Changing a minibinder against a HEPN domain-containing protein

The target is a HEPN domain-containing protein from Enterobacterales.

Target sequence: MMNKISLRKTHAQLFSRKLKKLAIIQRIEHDLDKLDLNELDSVYSINQKKEYLYQSYIVHLVASWQEFNKDLVLYCFDALKKDSDNPSINSIAQSRIDDLLKQFNTPSAANVDSLFDKAFGVKKTSKTWTLGTADSQMALNVLNKVLKTRHKIAHTGYASEELSYKENFENMEVIYEIAVATEKHVLASLNIK

Starting binder sequence: SLEEFIESMFESPDEKRFFAQLYYWDAYDEAEKNGASEEEIEYLRKKYLEAKKEYEEGKKKRR

Structure prediction before any mutation:
């Protein structure tokens, strides 16, 4: 008997593919730091160009984090549906899942908690975001800051905060770890392999 | 090589470790989907696991 063991594909790892695209934005910003100012057109400053790159980074980071949660919900629902014998109950549950996902617009800690609670009865998802610290406060602070910046960009077309390459990487790293913790907690809570 | 790409793309050790695990996992997944040799798939699996271990160890030191 021959069996080959493949690495398990997780939703956090699929989310990470989008994070690779964010690395390209960081590389473009780094390359701008290497340009000779005398060779650049003075119409837009390097700082203005970097501000647009940082804003694009935040928008894509939040969008990717939102999509991760929606994909995880759909995966868990499909797994739970396989254990059900009642197609009418499954149809009603599908309609509720679709409605919850349609209304999931801002992936805040409160909204993520509400999403998994209302979909599956999974409680206190954001409390698991300790990331090796004493509680989830650091992760909450990072997520809240990122979402606040994203909101300003979406509402006004610009954010006034000074953004940095290092801070963007550290925030993205935290959000990736949040996704890993979220997936682990939800799958364990539902006994899904 | 993917190692040369990561070294040229990123400057900080934290970034190199974080993205090394992501790039090697993606390369492993693509090699499996495209039917690459078992030798190449095993090489990429080993590189991913090594990169993940290095990232986790480096992250603990930053605490």
């Amino acid at each position: 008997m021959m069996n080959k063991i493949s690495l398990r594909k997780t939703h956090a790892q699929l989310f990470s593919r989008k994070l690779k695209k964010l690395a390209i934005i960081q590389r473009i910003e780094h390359d701008l730091d290497k340009l000779d100012l005398n060779e650049l057109d003075s119409v837009y400053s390097i700082n203005q160009k970097k501000e647009y790159l940082y804003q694009s980074y935040i928008v894509h980071l939040v969008a990717s984090w939102q999509e991760f949660n929606k994909d995880l919900v759909l995966y868990c629902f499909d797994a739970l549906k396989k254990d059900s014998d009642n197609p009418s109950i499954n149809s009603i549950a599908q309609s509720r899942i679709d409605d919850l996902l349609k209304q999931f617009n801002t992936p805040s800690a409160a909204n993520v908690d509400s999403l998994f609670d209302k979909a599956f009865g999974v409680k206190k998802t954001s409390k698991t975001w300790t990331l090796g610290t004493a509680d989830s406060q650091m992760a909450l602070n990072v997520l809240n800051k990122v979402l606040k910046t994203r909101h300003k960009i979406a509402h006004t077309g610009y954010a006034s905060e000074e953004l940095s390459y290092k801070e963007n990487f550290e925030n993205m790293e935290v959000i990736y770890e949040i996704a890993v913790a979220t997936e682990k907690h939800v799958l364990a809570s539902l006994n899904i392999k | 090589s993917l190692e040369e790409f990561i070294e040229s793309m990123f400057e900080s050790p934290d970034e190199k470790r974080f993205f090394a695990q992501l790039y090697y996992w993606d390369a492993y997944d693509e090699a499996e989907k495209n039917g690459a040799s078992e030798e190449e798939i095993e090489y990429l699996r080993k590189k991913y696991l090594e990169a993940k271990k290095e990232y986790e160890e480096g992250k603990k030191k930053r605490r």

All structures and outcomes here are computed predictions, not laboratory measurements.

1. What does E11Q + R63H do? The binder's loop residue Glu11 hydrogen-bonds to and rests against target His30, while its terminal Arg63 grazes Leu131 and Gly132. Prediction: the candidate scores about level with the start, which remains the running best. Gln11 keeps the His30 contacts, suggesting that they need no negative charge. His63 makes no lasting contact.

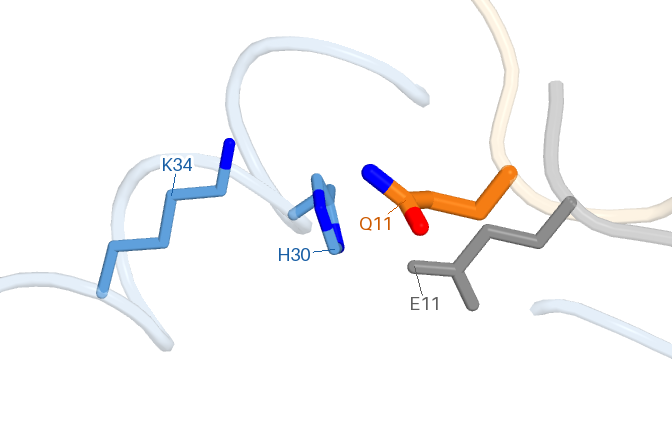
E11Q beside target His30 and Lys34, with the old side chain gray, the new one orange and target residues blue. Throughout, dashed lines are the polar contacts of just the one model drawn; some don't hold up in repeat predictions, and the text doesn't count them.

2. How does F18Y + Y48F fare? Binder Phe18, in helix 2, lies against target Phe169, Met172, Glu173 and Tyr176. Tyr48, in helix 3, touches target Leu7 and hydrogen-bonds to Gln13. Prediction: the candidate is inferior by the score. Tyr18 loses touch with Glu173, and Phe48, lacking a hydroxyl, cannot bond to Gln13. Either change could be responsible.

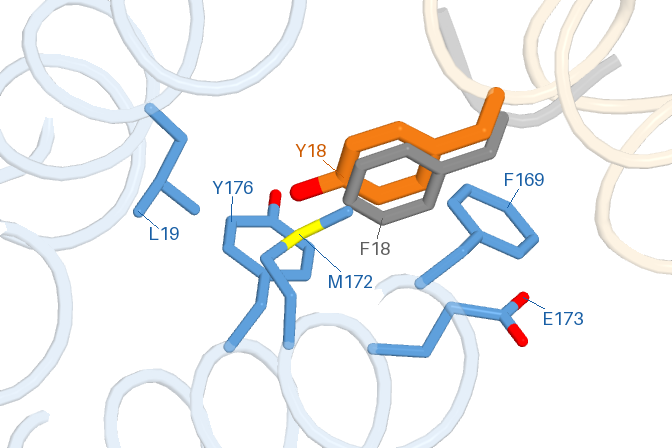
F18Y with target Phe169, Met172, Glu173 and Tyr176.

3. What follows from D14Y + D26R? In binder helix 2, Asp14 brushes target Phe169, and Asp26 forms salt bridges with Arg17 and Lys20. Prediction: the modelled interface deteriorates sharply. Tyr14 gains contact with Phe169 and a hydrogen bond to Glu173, but Arg26 loses the salt bridges and sets a positive charge beside Arg17. That repulsion plausibly outweighs any gain.

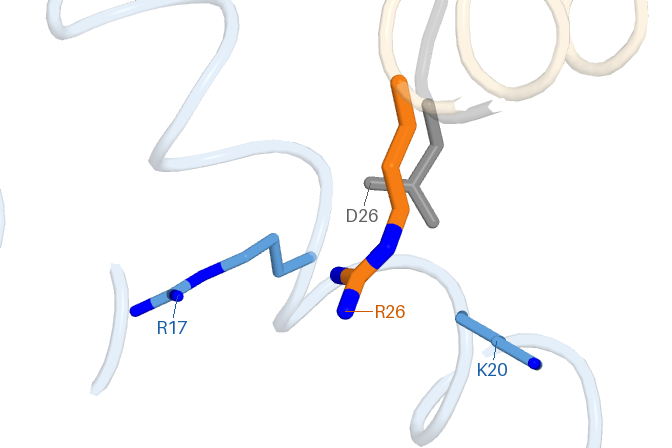
D26R with target Arg17 and Lys20.

4. What happens with L22Q? Binder Leu22, in helix 2, rests against target Ser16. Prediction: the score is essentially unchanged, so Leu22 stays. Gln22 hydrogen-bonds to Ser16 and reaches Lys20, while binder Trp25 loses its bond to Gln13 and its packing against Arg17. The gains and losses may cancel.

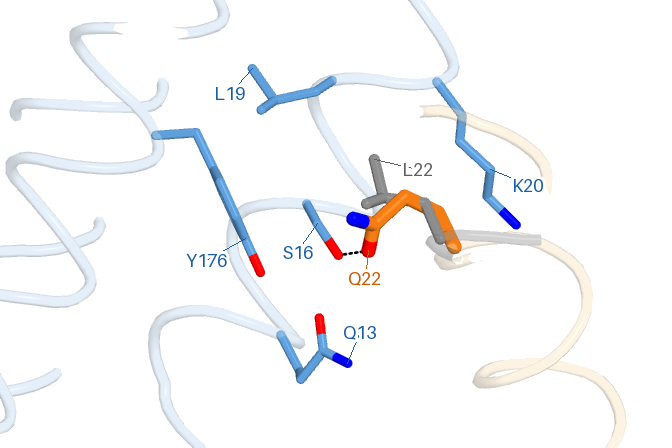
L22Q with target Ser16, Lys20 and Tyr176.

5. What about F18I + W25Y? Binder Phe18 occupies the target's Phe169 and Met172 patch. Trp25, farther along helix 2, covers target Lys9, Gln13 and Arg17 and hydrogen-bonds to Gln13. Prediction: the candidate is much less likely to bind, by the model. Ile18 misses Tyr176, and Tyr25 keeps only the packing against Gln13. Both side chains are smaller, so lost coverage is a likely cause.

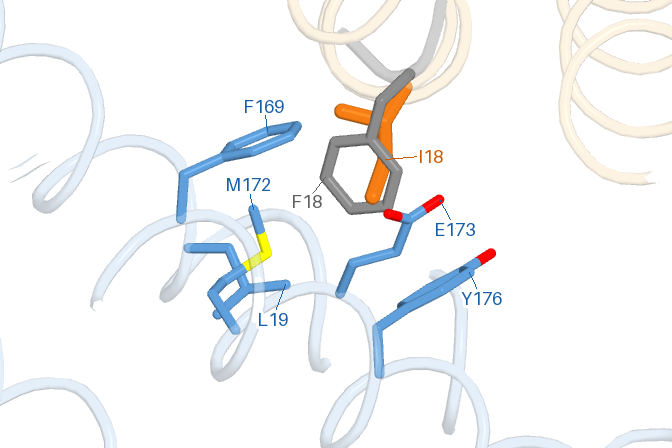
F18I with target Phe169, Met172 and Tyr176.

6. How does L22F compare? Binder Leu22 has target Ser16 as its partner. Prediction: the candidate scores above the start and becomes the running best. Phe22 keeps Ser16 and extends to Lys20 and Tyr176. The broad ring probably fills space that leucine leaves open, bridging separate stretches of the target chain.

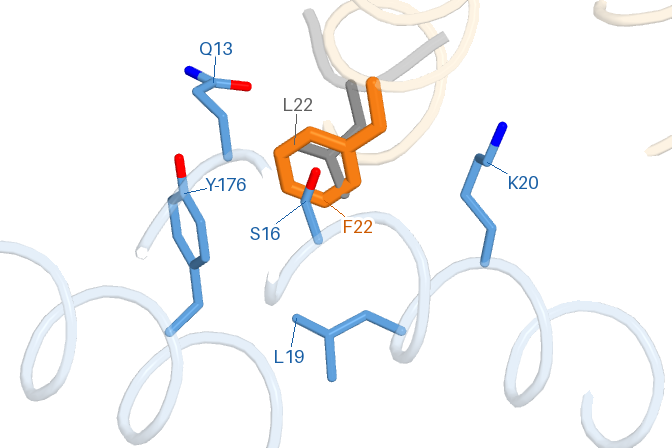
L22F with target Ser16, Lys20 and Tyr176.

7. With Phe22 in place, what does F18Y + R63W do? Binder Phe18 meets target Phe169, Met172, Glu173 and Tyr176, and Arg63 skims Leu131 to Thr133. Prediction: the candidate is inferior to the running best by the score. Tyr18 keeps the same partners, and Trp63 settles against Leu131, Glu173, Val174 and Glu177. These added contacts leave the decline unexplained.

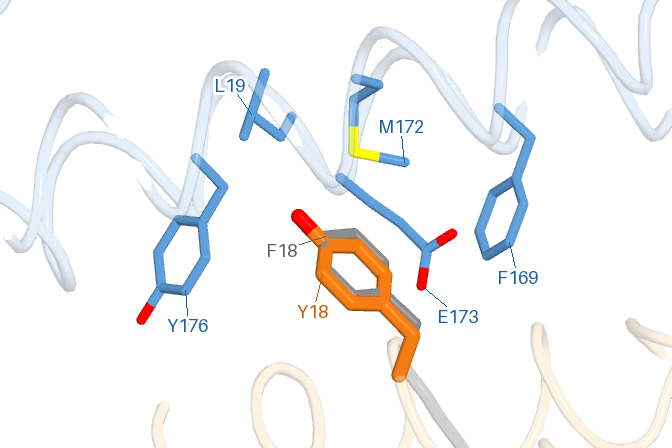
F18Y with target Leu19, Phe169, Met172 and Tyr176.

8. What comes of K59L + R63K? Binder Lys59, in helix 3, forms a salt bridge with target Glu177, while Arg63 lies loosely by Leu131 to Thr133. Prediction: the modelled interface improves, and both changes join the running best. Leu59 still lies against Glu177, which binder Tyr55 now also packs against, and Lys63 has no stable partner. Packing may matter more here than an exposed salt bridge, though neither change is tested alone.

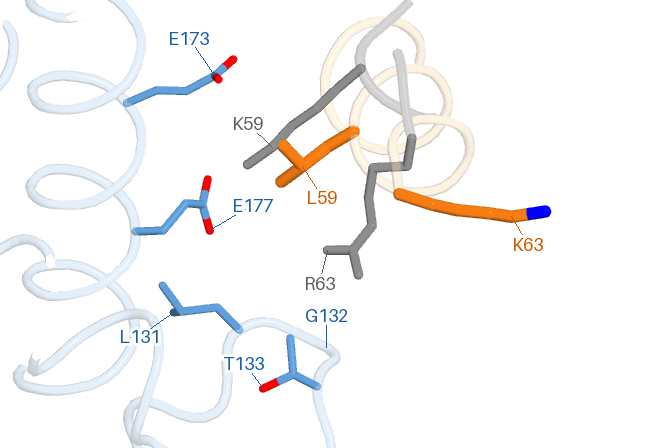
K59L + R63K with target Leu131, Gly132, Thr133 and Glu177.

9. How does F18H + R62N turn out? Binder Phe18 sits on the target's Phe169 and Met172 patch, and Arg62, in the tail, pairs with Glu173. Prediction: the candidate scores far below the running best. His18 keeps the same neighbours but is more polar, and Asn62 loses the salt bridge. Binder Tyr55 and Leu59 also lose packing. Either change may contribute.

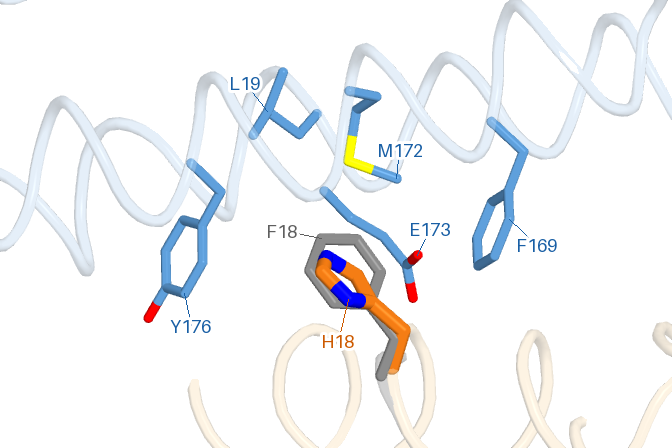
F18H with target Phe169, Met172, Glu173 and Tyr176.

10. What does F18Y do alone? Binder Phe18 touches target Phe169, Met172, Glu173 and Tyr176. Prediction: the candidate is expected to bind much worse. Tyr18 retains those partners, but binder Phe19 loses Lys20, and Tyr55 and Leu59 lose their packing against Glu177. The added hydroxyl may fit this largely nonpolar patch poorly and displace other contacts.

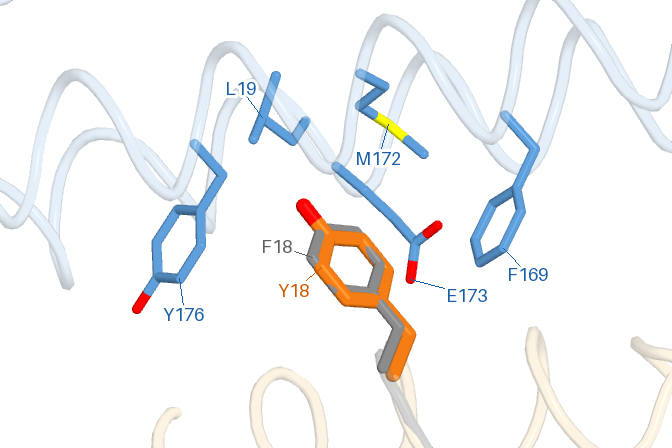
F18Y with target Leu19, Phe169, Met172 and Glu173.

11. What is the effect of S8Q + F22Q? Binder Ser8, in helix 1, makes a backbone hydrogen bond to target Arg27, and Phe22 spans Ser16, Lys20 and Tyr176. Prediction: the modelled interface deteriorates. Gln8 only brushes Arg27, and Gln22 falls short of Tyr176. Losing the ring probably matters, given candidates 4 and 6, but the lost bond may too.

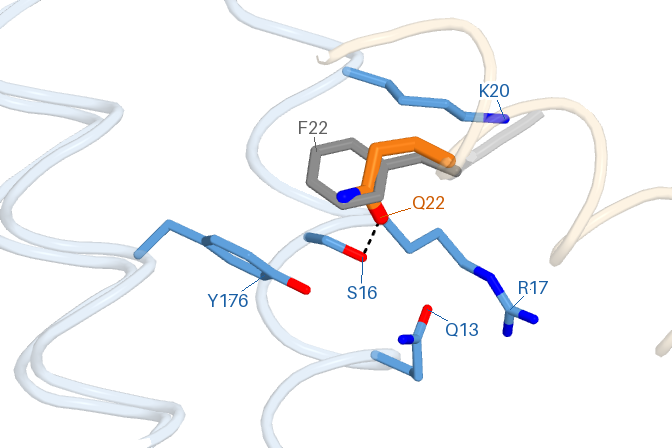
F22Q with target Ser16, Lys20 and Tyr176.

12. Where does Y23M + Y28F lead? In binder helix 2, Tyr23 leans on target Lys20, while Tyr28 touches Leu7 and hydrogen-bonds to its backbone. Prediction: the candidate is far inferior by the score. Both replacements keep their packing partners, but Phe28 cannot make the bond. The hydroxyl may pin this target loop, although a cost from Met23 cannot be excluded.

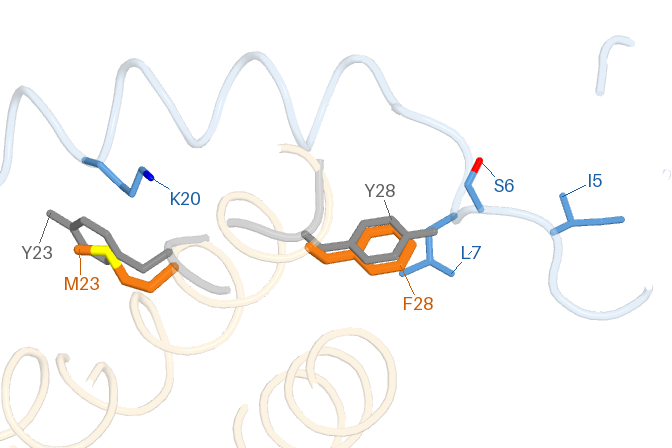
Y23M + Y28F with target Ile5, Ser6, Leu7 and Lys20.

13. How does F18Y + Y28L do? Binder Phe18 covers target Phe169 and its neighbours, and Tyr28 holds Leu7 by packing and a hydrogen bond. Prediction: the candidate is much less likely to bind, by the model. Tyr18 keeps its partners, Leu28 scarcely reaches Leu7, and binder Glu32 loses its bond to Ser6. F18Y alone produces a large drop, so Leu28's share is unclear.

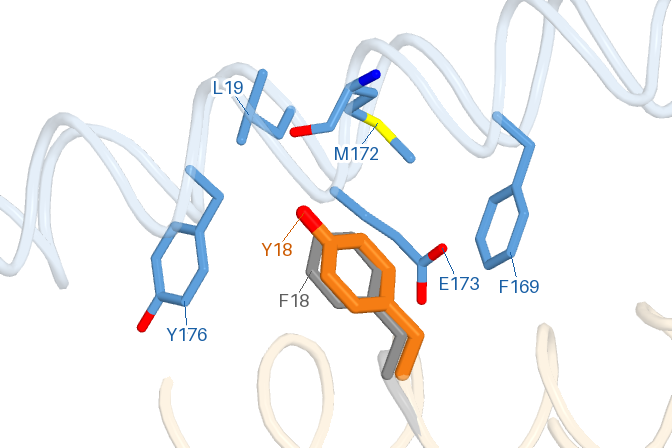
F18Y with target Phe169, Met172, Glu173 and Tyr176.

14. What does G58S bring? Binder Gly58, in helix 3, has no consistent contact with the target. Prediction: the candidate scores about the same, and Gly58 stays. Ser58 finds no partner either, which probably explains the lack of effect.

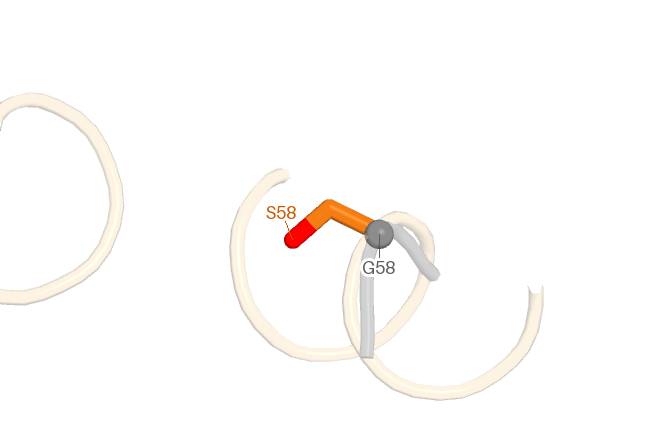
G58S, with no target residue near enough to be drawn.

15. And S8A? Binder Ser8 hydrogen-bonds through its backbone to target Arg27. Prediction: the modelled interface holds steady, and Ser8 stays. Ala8 makes the same bond, so the hydroxyl seems dispensable. The bond's loss in candidate 11 suggests that not every side chain is equally suitable.

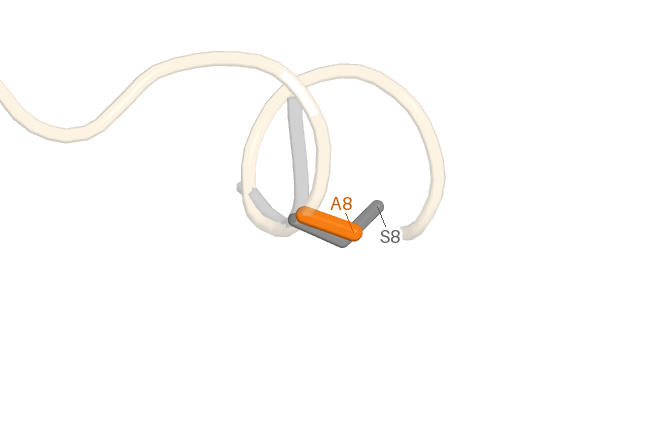
S8A, with no target residue within drawing range.

16. What results from E15V + D26Q? Binder Glu15, in helix 2, hydrogen-bonds to target Tyr165 and lies against it and Phe169. Asp26 pairs with Arg17 and Lys20. Prediction: the candidate scores well below the running best. Val15 retains only Phe169, and neutral Gln26 keeps only a hydrogen bond to Lys20. As in candidate 3, the lost salt bridges are a plausible cause, alongside the lost Tyr165 contacts here.

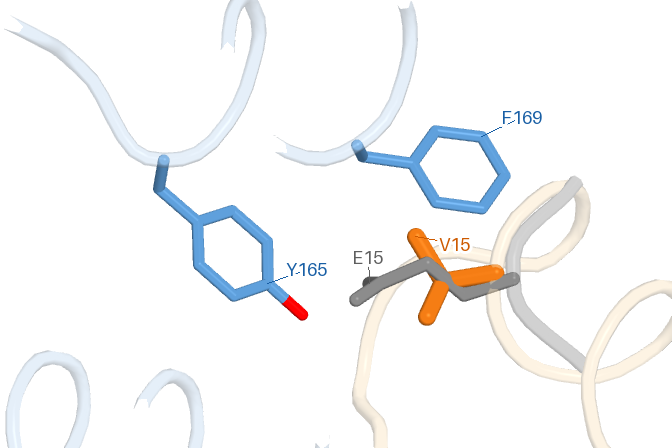
E15V with target Tyr165 and Phe169.

17. What does E11P + F18M do? Binder Glu11 hydrogen-bonds to target His30, and Phe18 rests on Phe169, Met172, Glu173 and Tyr176. Prediction: the candidate is about as likely to bind, by the model, and the running best stands. Pro11 gives up His30, and binder Met9 loses its backbone bond to Arg27. Met18 keeps all of Phe18's partners, suggesting that a flexible, nonpolar chain can stand in for the ring.

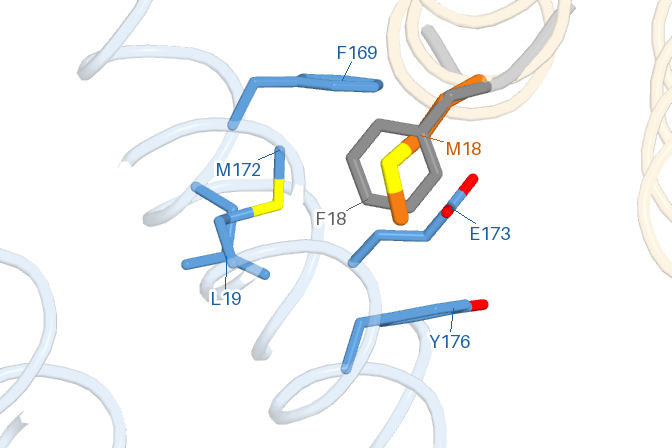
F18M with target Phe169, Met172, Glu173 and Tyr176.

The best design overall is candidate 8, which carries L22F + K59L + R63K. It is predicted to bind better than the start, and its interface is modelled with confidence.

Final binder sequence: SLEEFIESMFESPDEKRFFAQFYYWDAYDEAEKNGASEEEIEYLRKKYLEAKKEYEEGLKKRK

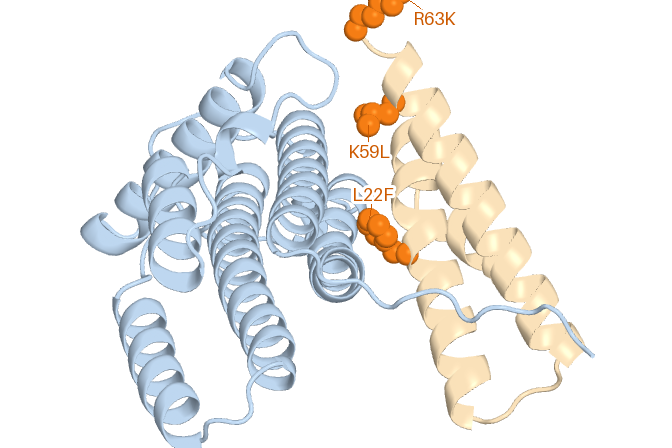
The final complex, with the target pale blue, the binder pale orange and side chains that differ from the start as orange spheres.

What does this target want from a binder? The predictions favor a nonpolar centre on binder helix 2: Phe18, or perhaps methionine, against target Phe169 and Met172, and Phe22 spanning Ser16, Lys20 and Tyr176. They disfavor tyrosine at binder position 18, and isoleucine and histidine there also fare poorly in combination with other changes.

Around that centre, the predictions favor keeping the binder's acidic Asp26 by target Arg17 and Lys20, the broad Trp25 ring over Gln13, and the hydrogen bonds from Tyr28 to Leu7, Tyr48 to Gln13 and Glu15 to Tyr165. Binder Arg62 facing Glu173 also seems worth keeping, while Leu59 beside Glu177 is favored together with Lys63. All of these preferences rest on paired changes. Binder positions 11 and 58 look tolerant, and position 8 accepts alanine. The main things to avoid are a hydroxyl on the ring at position 18, a positive or neutral replacement for Asp26, and smaller side chains that give up packing or hydrogen bonds.